The target is 7,8-dihydroneopterin aldolase, an enzyme of folate biosynthesis, from an unclassified member of the Bacillota. The sequence used may cover only one domain.

Target sequence: MDKIAINNISVFGYHGVLPSEQELGQEFQVSLVLGVDLSGLENDRLESVLDYRLAVDAVREIIQGSRCFLLETLAQRIARRLLSFPELQEVTVKVGKPHPPLPGVRGGVFVEIFRRQGEGLPCPEQLT

Starting nanobody sequence: EVQLVESGGGTVQPGGSLRLSCEVSGTGFIILSMGWDRQAPGKQRELVATINYKDRTIYADSVKGRFAISRDKDKNTVYLEMNNLKPEDTAVYYCDVFYYDLISGRGKESWGQGTQVTVSS

Predicted structure:
């Protein structure tokens, strides 16, 4: 599976359950691994501009958009949006707060999820 | 500039049906996907259904088999057929669109103002 990695998309947002998070906002970091089949591209058409730059745009729109309470919700929203792109077969979304308002947490708080197109077909290795 | 107009909300009894529609108007864009989110009081906004420009659909598990999303690409309109409605479906439903803005060369998202759906006996 061909992959495109997009690391450390930084976007300011107001997600979280704490009043300080909702009022003051904070930086969010998003990293993506996009599973794609690049062998199917044809004629550099409009479909080909639905590449990784649109994925970055989608992340920005989501982080700057409607407030979420949980990082898990943000991650799921990002993954579902990206899987609406016909070219994407799977996605790993890592989203987090590098500087959360949590005493003693020095490395940030991150959630990582993996999602695949909902075809339900088992991978060949699982059929043996 | 993209504008979204939602309609079709209202009050129904449990087991009832509603059809939401959302027309996307404006110039200088290509629609990549359209869909519906919902937000009940005190809850997070959640995805309900989405349909992309190749007619692939995604549904939340809670509505799968009861709701159907479709579009009329000639009218840039998305529909949500809601059947067998339950009290837990009560929410404000927001139309959304993710589109390619031909002027900026960027993907953008727009949301409608929402339409209330109430399921009560």
């Amino acid at each position: 599976m061909d992959k495109i990695a997009i690391n450390n998309i930084s976007v300011f947002g107001y997600h979280g359950v704490l009043p300080s998070e909702q009022e003051l906002g904070q930086e969010f970091q998003v990293s993506l691994v996009l599973g794609v089949d690049l062998s199917g591209l044809e004629n550099d058409r409009l479909e080909s501009v639905l590449d990784y730059r649109l994925a970055v745009d989608a992340v920005r729109e989501i982080i700057q958009g409607s407030r979420c309470f949980l990082l898990e919700t943000l991650a799921q929203r990002i993954a579902r949006r990206l899987l609406s792109f016909p070219e994407l077969q799977e996605v790993t979304v890592k989203v987090g707060k590098p500087h959360p308002p949590l005493p003693g947490v020095r490395g940030g708080v991150f959630v990582e999820i993996f999602r695949r197109q909902g075809e339900g077909l088992p991978c060949p290795e699982q059929l043996t | 500039e993209v504008q979204l107009v939602e309609s079709g909300g209202g009050t129904v009894q449990p087991g009832g049906s509603l059809r939401l529609s959302c027309e996307v108007s404006g110039t200088g864009f290509i629609i990549l996907s359209m869909g519906w989110d919902r937000q009940a009081p005190g809850k997070q906004r959640e995805l309900v259904a989405t349909i992309n420009y190749k007619d692939r659909t995604i549904y939340a598990d809670s509505v799968k088999g009861r709701f159907a999303i479709s579009r009329d690409k000639d009218k840039n309109t998305v529909y949500l057929e809601m059947n067998n409605l339950k009290p837990e479906d009560t929410a404000v439903y927001y139309c959304d669109v993710f589109y390619y803005d031909l002027i900026s060369g960027r993907g953008k998202e727009s949301w409608g103002q929402g339409t209330q759906v109430t399921v009560s006996s």

The site spans two helical stretches of the target, around Leu54 to Glu61 and Arg77 to Ser84, and the loop carrying Phe85 and Pro86. Residues are numbered sequentially along each chain, not by an antibody scheme. All structures and binding effects here come from computation rather than experiment.

## Step 1: positions 106 and 109

Asparagine in place of Arg106 and tyrosine in place of Glu109, both in CDR3, make a far poorer predicted binder than the starting design. The original side chains form salt bridges, Arg106 with target Asp57 and Glu109 with target Arg81. The variant has no reliable pose, so neither substitution can be singled out.

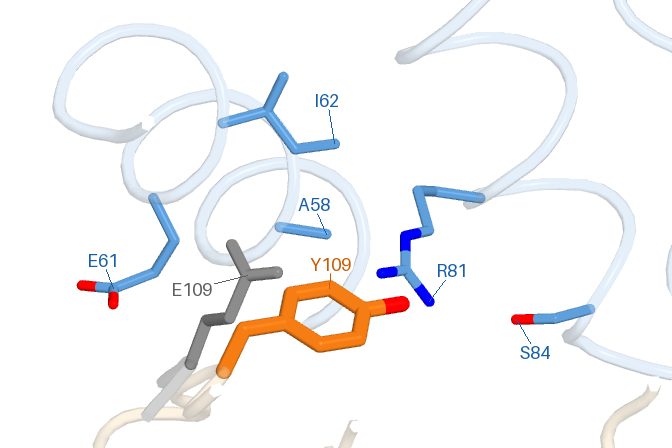
Tyrosine in place of Glu109 near target Glu61 and Arg81, with the old side chain gray, the new one orange and target residues blue. Throughout, dashed lines are the polar contacts of just the one model drawn; the text counts only contacts that most of the models share.

## Step 2: position 33

Threonine in place of Ser33, in CDR1, leaves predicted binding about the same. A hydrogen bond to target Arg81 gives way to packing on target Ser84, apparently an even trade. The starting design remains the current lead.

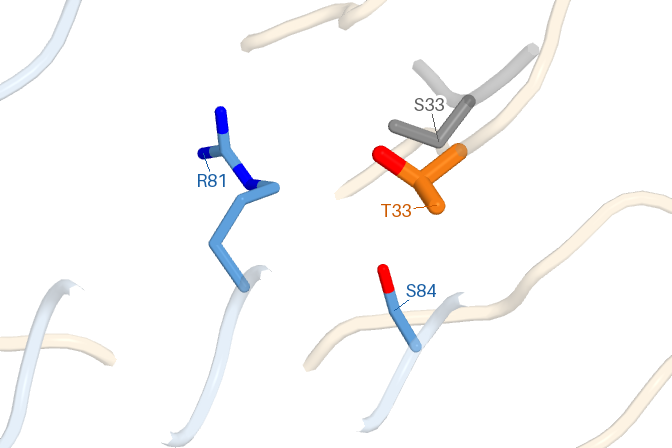
Threonine in place of Ser33, with target Arg81 and Ser84.

## Step 3: position 58

With tryptophan in place of Ile58, in CDR2, the nanobody is far more likely to bind, by the model. Isoleucine touches target Leu83 and Ser84, whereas tryptophan lies against target Arg80, where a broad ring plausibly suits the long, flat-tipped arginine. The pose also shifts: binder Asp37 and Leu47 reach target Arg77, and binder Gln44 leaves target Thr73. This becomes the current lead.

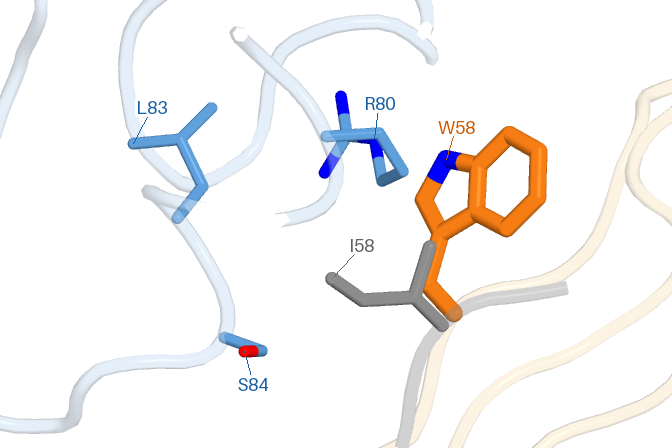
Tryptophan in place of Ile58, with target Arg80, Leu83 and Ser84.

## Step 4: positions 52 and 53

Tyrosine in place of Asn52 and serine in place of Tyr53 give a far poorer predicted binder. Tyr52 moves its hydrogen bond from the backbone of target Ser84 to that of Arg80. Ser53 only grazes target Pro86, and binder Lys54 loses it too. Uncovering the proline may be costly, though the two changes cannot be separated.

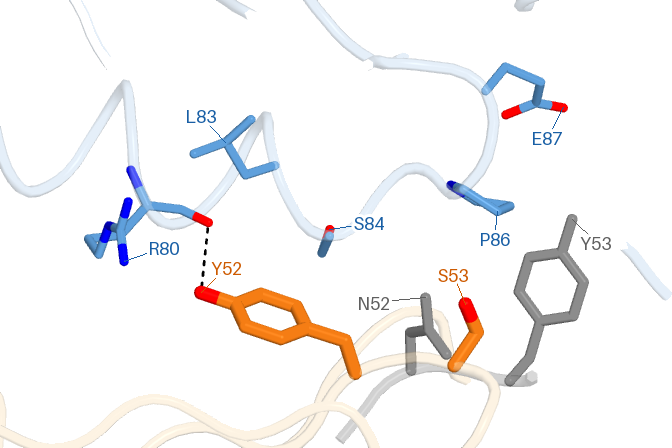
Tyrosine in place of Asn52 and serine in place of Tyr53, with target Arg80, Ser84 and Pro86.

## Step 5: position 59

Glycine in place of Tyr59, in CDR2, yields a better predicted binder and becomes the current lead. Neither residue makes much contact, but the neighbours gain: binder Thr57 hydrogen-bonds to the backbone of target Leu121, and framework Ile69 and Ala68 meet target Leu121 and Leu127. Removing the ring may let the target's C-terminal tail settle closer.

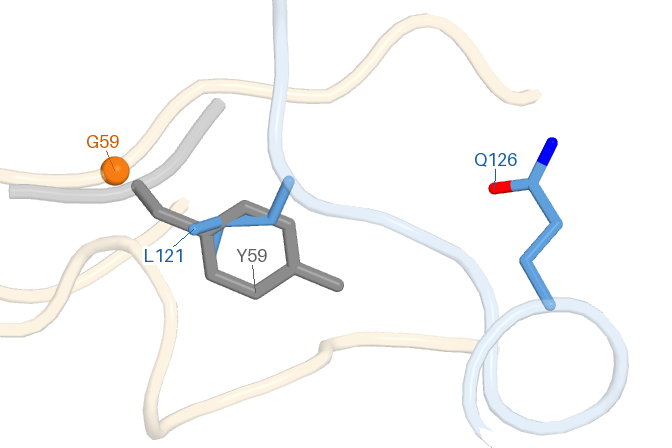
Glycine in place of Tyr59, with target Leu121 and Gln126.

## Step 6: positions 52 and 100

The model makes binding far less likely with isoleucine in place of Asn52 and phenylalanine in place of Tyr100. In CDR3, Phe100 packs more fully on target Leu54. Ile52 still touches target Ser84 but cannot hydrogen-bond to its backbone, and binder Lys54 leaves target Pro86. The lost bond is a suspect, though not an isolated one.

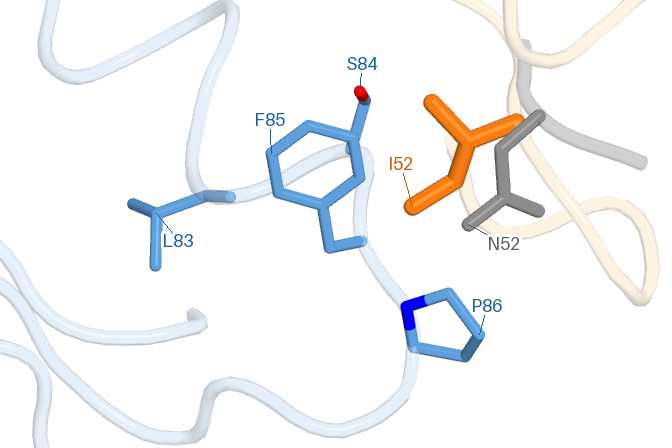
Isoleucine in place of Asn52, with target Ser84, Phe85 and Pro86.

## Step 7: positions 52 and 96

Serine in place of Asn52, with phenylalanine in place of Asp96, makes a poorer predicted binder. The shorter serine misses the backbone hydrogen bond to target Ser84. In CDR3, Phe96 packs on target Arg81 but cannot pair with its charge as aspartate does. Either loss could matter.

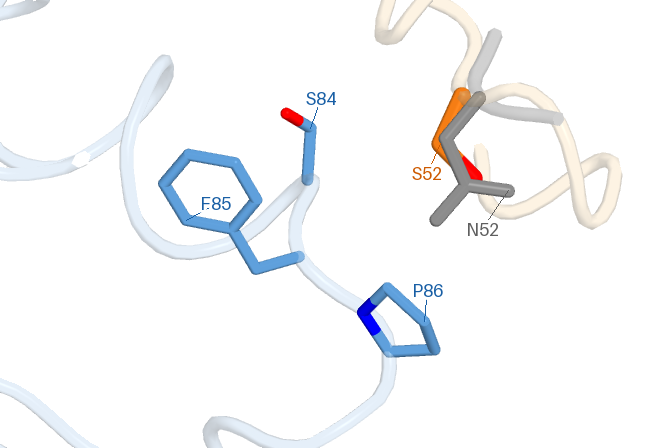
Serine in place of Asn52, with target Ser84, Phe85 and Pro86.

## Step 8: positions 53 and 57

A variant with arginine in place of Tyr53 and leucine in place of Thr57 is far less likely to bind, by the model. Arg53 forms a salt bridge with target Glu87 but gives up Pro86. Leu57 trades the backbone bond to target Leu121 for packing on Pro124. The new contacts seem poor compensation.

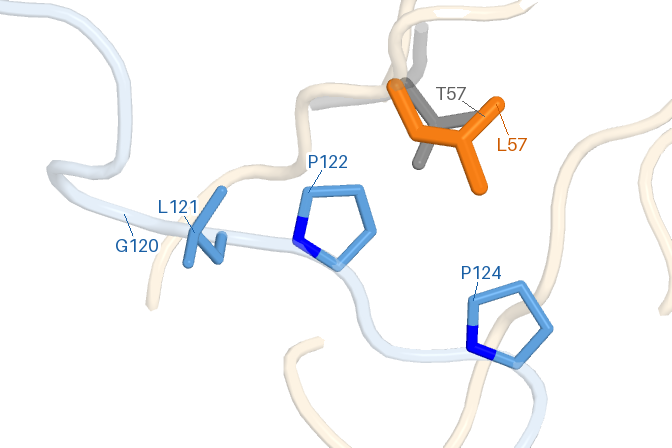
Leucine in place of Thr57, with target Leu121 and Pro124.

## Step 9: position 98

Tryptophan in place of Phe98, in CDR3, produces a poorer predicted binder. Phenylalanine sits among target Ala58, Arg81 and Phe85. The larger ring loses Phe85 and reaches the acidic Asp57 and Glu61, while binder Leu32 and Glu109 lose packing. This pocket probably fits the smaller ring better.

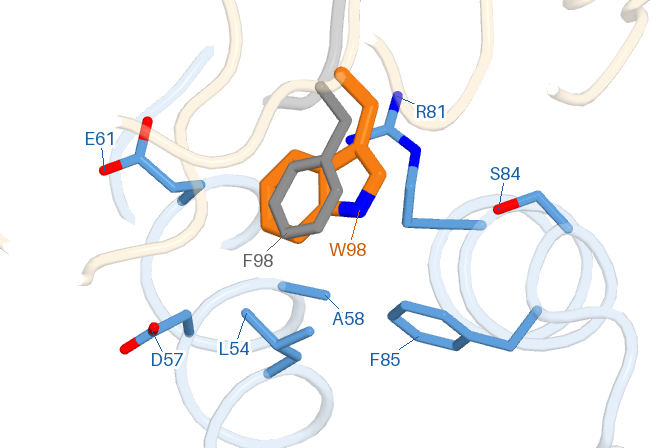
Tryptophan in place of Phe98, with target Asp57, Ala58, Glu61, Arg81 and Phe85.

## Step 10: position 58

Arginine in place of Trp58 leaves the nanobody far less likely to bind, by the model. The side chain abandons target Arg80 for Leu83, and the framework loses contacts with target Arg77 and Ser66. A positive charge is presumably a poor replacement for a ring beside Arg80.

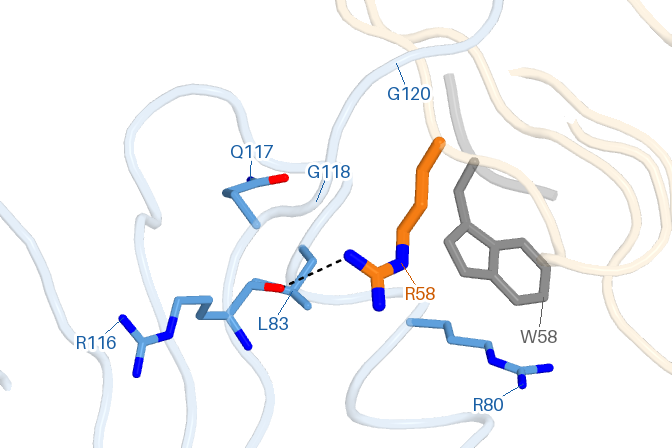
Arginine in place of Trp58, with target Arg80 and Leu83.

## Step 11: position 50

Valine in place of Thr50, in CDR2, gives a poorer predicted binder. Threonine has no lasting target contact and valine merely brushes target Ser84, so the contacts do not explain the drop.

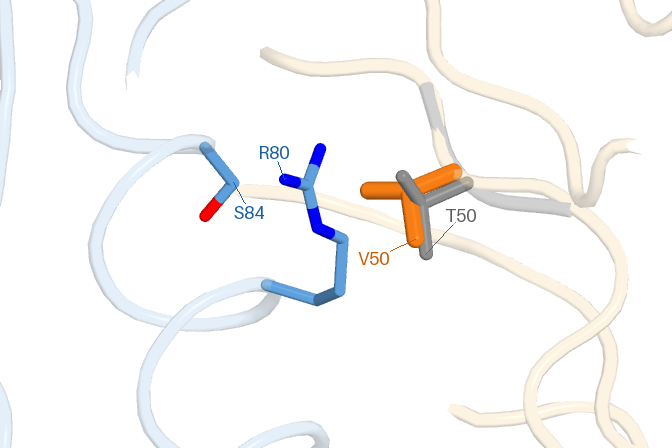
Valine in place of Thr50, with target Arg80 and Ser84.

## Step 12: position 53

With phenylalanine in place of Tyr53, the nanobody is about as likely to bind, by the model. Both rings pack on target Pro86, suggesting that the hydroxyl adds little. The current lead keeps tyrosine.

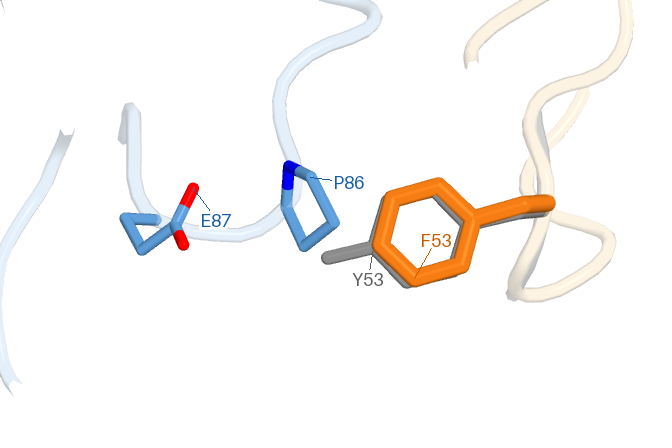
Phenylalanine in place of Tyr53, with target Pro86 and Glu87.

## Step 13: positions 56 and 109

Glycine in place of Arg56 and leucine in place of Glu109 make a better predicted binder, and both are carried forward. In CDR2, Gly56 gives up a contact with target Gln117. Leu109 keeps the packing and backbone hydrogen bond with target Glu61, shedding both the like charge beside it and the salt bridge to target Arg81.

Binder Ser33, Asn52 and Tyr53 gain contacts with target Ser84, Pro86 and Glu87, respectively, while some framework contacts with Arg77 go. Relieved repulsion may contribute, but neither substitution can take sole credit.

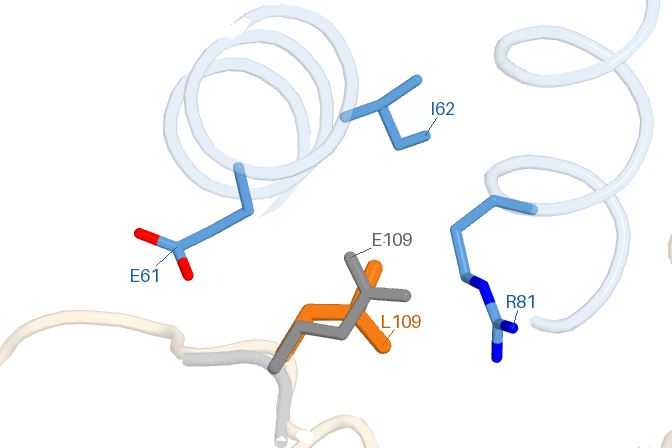
Leucine in place of Glu109, with target Glu61, Ile62 and Arg81.

## Step 14: position 53

Phenylalanine in place of Tyr53, now on the new lead, makes little difference to predicted binding. The hydrogen bond to target Glu87 disappears while packing on Pro86 persists, again pointing to the ring as the useful part. Tyrosine stays.

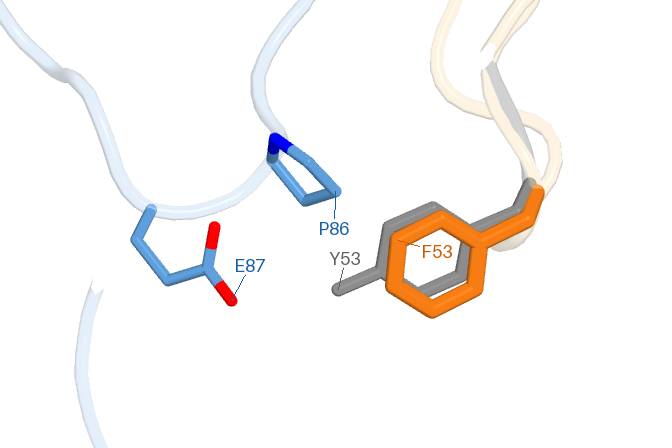
Phenylalanine in place of Tyr53, beside target Pro86 and Glu87.

## Step 15: position 109

Lysine in place of Leu109 results in a far poorer predicted binder. The contacts with target Glu61 survive, but no salt bridge forms, and the new positive charge lies close to target Arg81. Between these opposite charges, an uncharged side chain like leucine seems the safer fit.

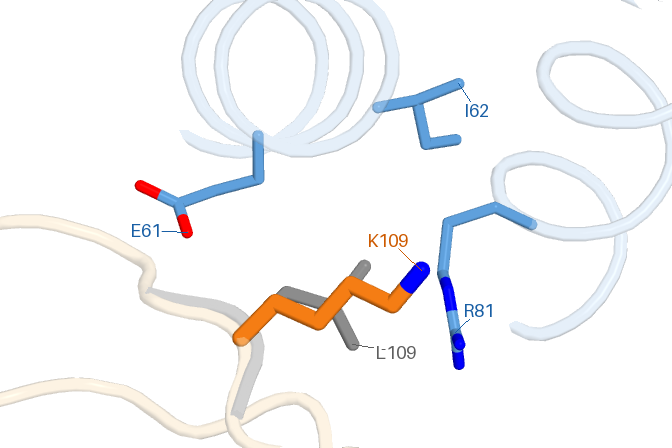
Lysine in place of Leu109, with target Glu61, Ile62 and Arg81.

## Step 16: positions 58 and 106

By the model, binding is far less likely with arginine in place of Trp58 and tyrosine in place of Arg106. The original residues rest on target Arg80 and Asp57, respectively, and the variant finds no dependable pose. Arginine at 58 fares badly alone in step 10, so this says little about Tyr106.

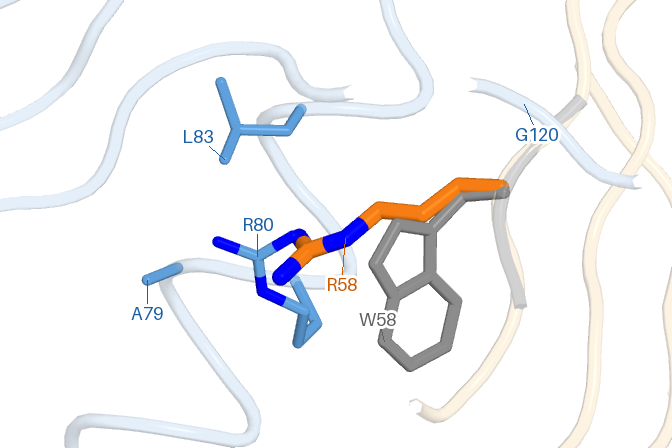
Arginine in place of Trp58, overlaid on the earlier design's pose, with target Arg80 and Leu83.

## Step 17: position 33

Tryptophan in place of Ser33 gives a comparable predicted binder and is not kept. Hydrogen bonds to target Arg81 and Ser84 are exchanged for packing on those residues, Ala58 and Phe85. Binder Asp37 also pairs with target Arg81, yet the added contact brings no clear benefit.

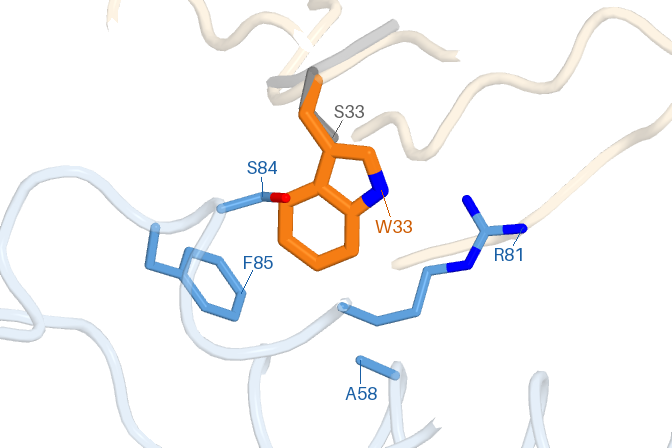
Tryptophan in place of Ser33, with target Ala58, Arg81, Ser84 and Phe85.

## The final design and what the predictions favor

The best design is the lead from step 13, carrying Gly56, Trp58, Gly59 and Leu109. It is a far better predicted binder than the start, with a confidently modelled interface.

Final nanobody sequence: EVQLVESGGGTVQPGGSLRLSCEVSGTGFIILSMGWDRQAPGKQRELVATINYKDGTWGADSVKGRFAISRDKDKNTVYLEMNNLKPEDTAVYYCDVFYYDLISGRGKLSWGQGTQVTVSS

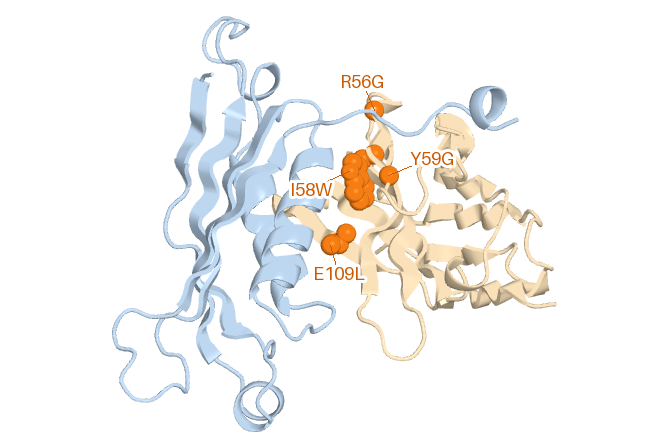
The final complex, with the target pale blue, the binder pale orange and side chains that differ from the start as orange spheres.

The clearest preference is for tryptophan at binder position 58, against target Arg80. The predictions also favor phenylalanine at 98 between target Ala58 and Phe85, tyrosine or phenylalanine at 53 on target Pro86, and an uncharged leucine at 109 beside target Glu61. Glycine at 59 appears to make room for the target's tail. Glycine at 56 and leucine at 109 show their benefit only as a pair.

Binder Asn52, Thr57 and Asp96 look worth keeping for their polar contacts with the target's Ser84 backbone, Leu121 backbone and Arg81, respectively. So does binder Arg106 on target Asp57, although all of these are replaced only in paired substitutions. Position 33 tolerates serine, threonine or tryptophan.

The predictions argue against positive charge at binder positions 58 and 109, near the target's arginines, and against a larger ring at 98 or valine at 50. They favor side chains matched to the local shape and charge over those that simply add contact.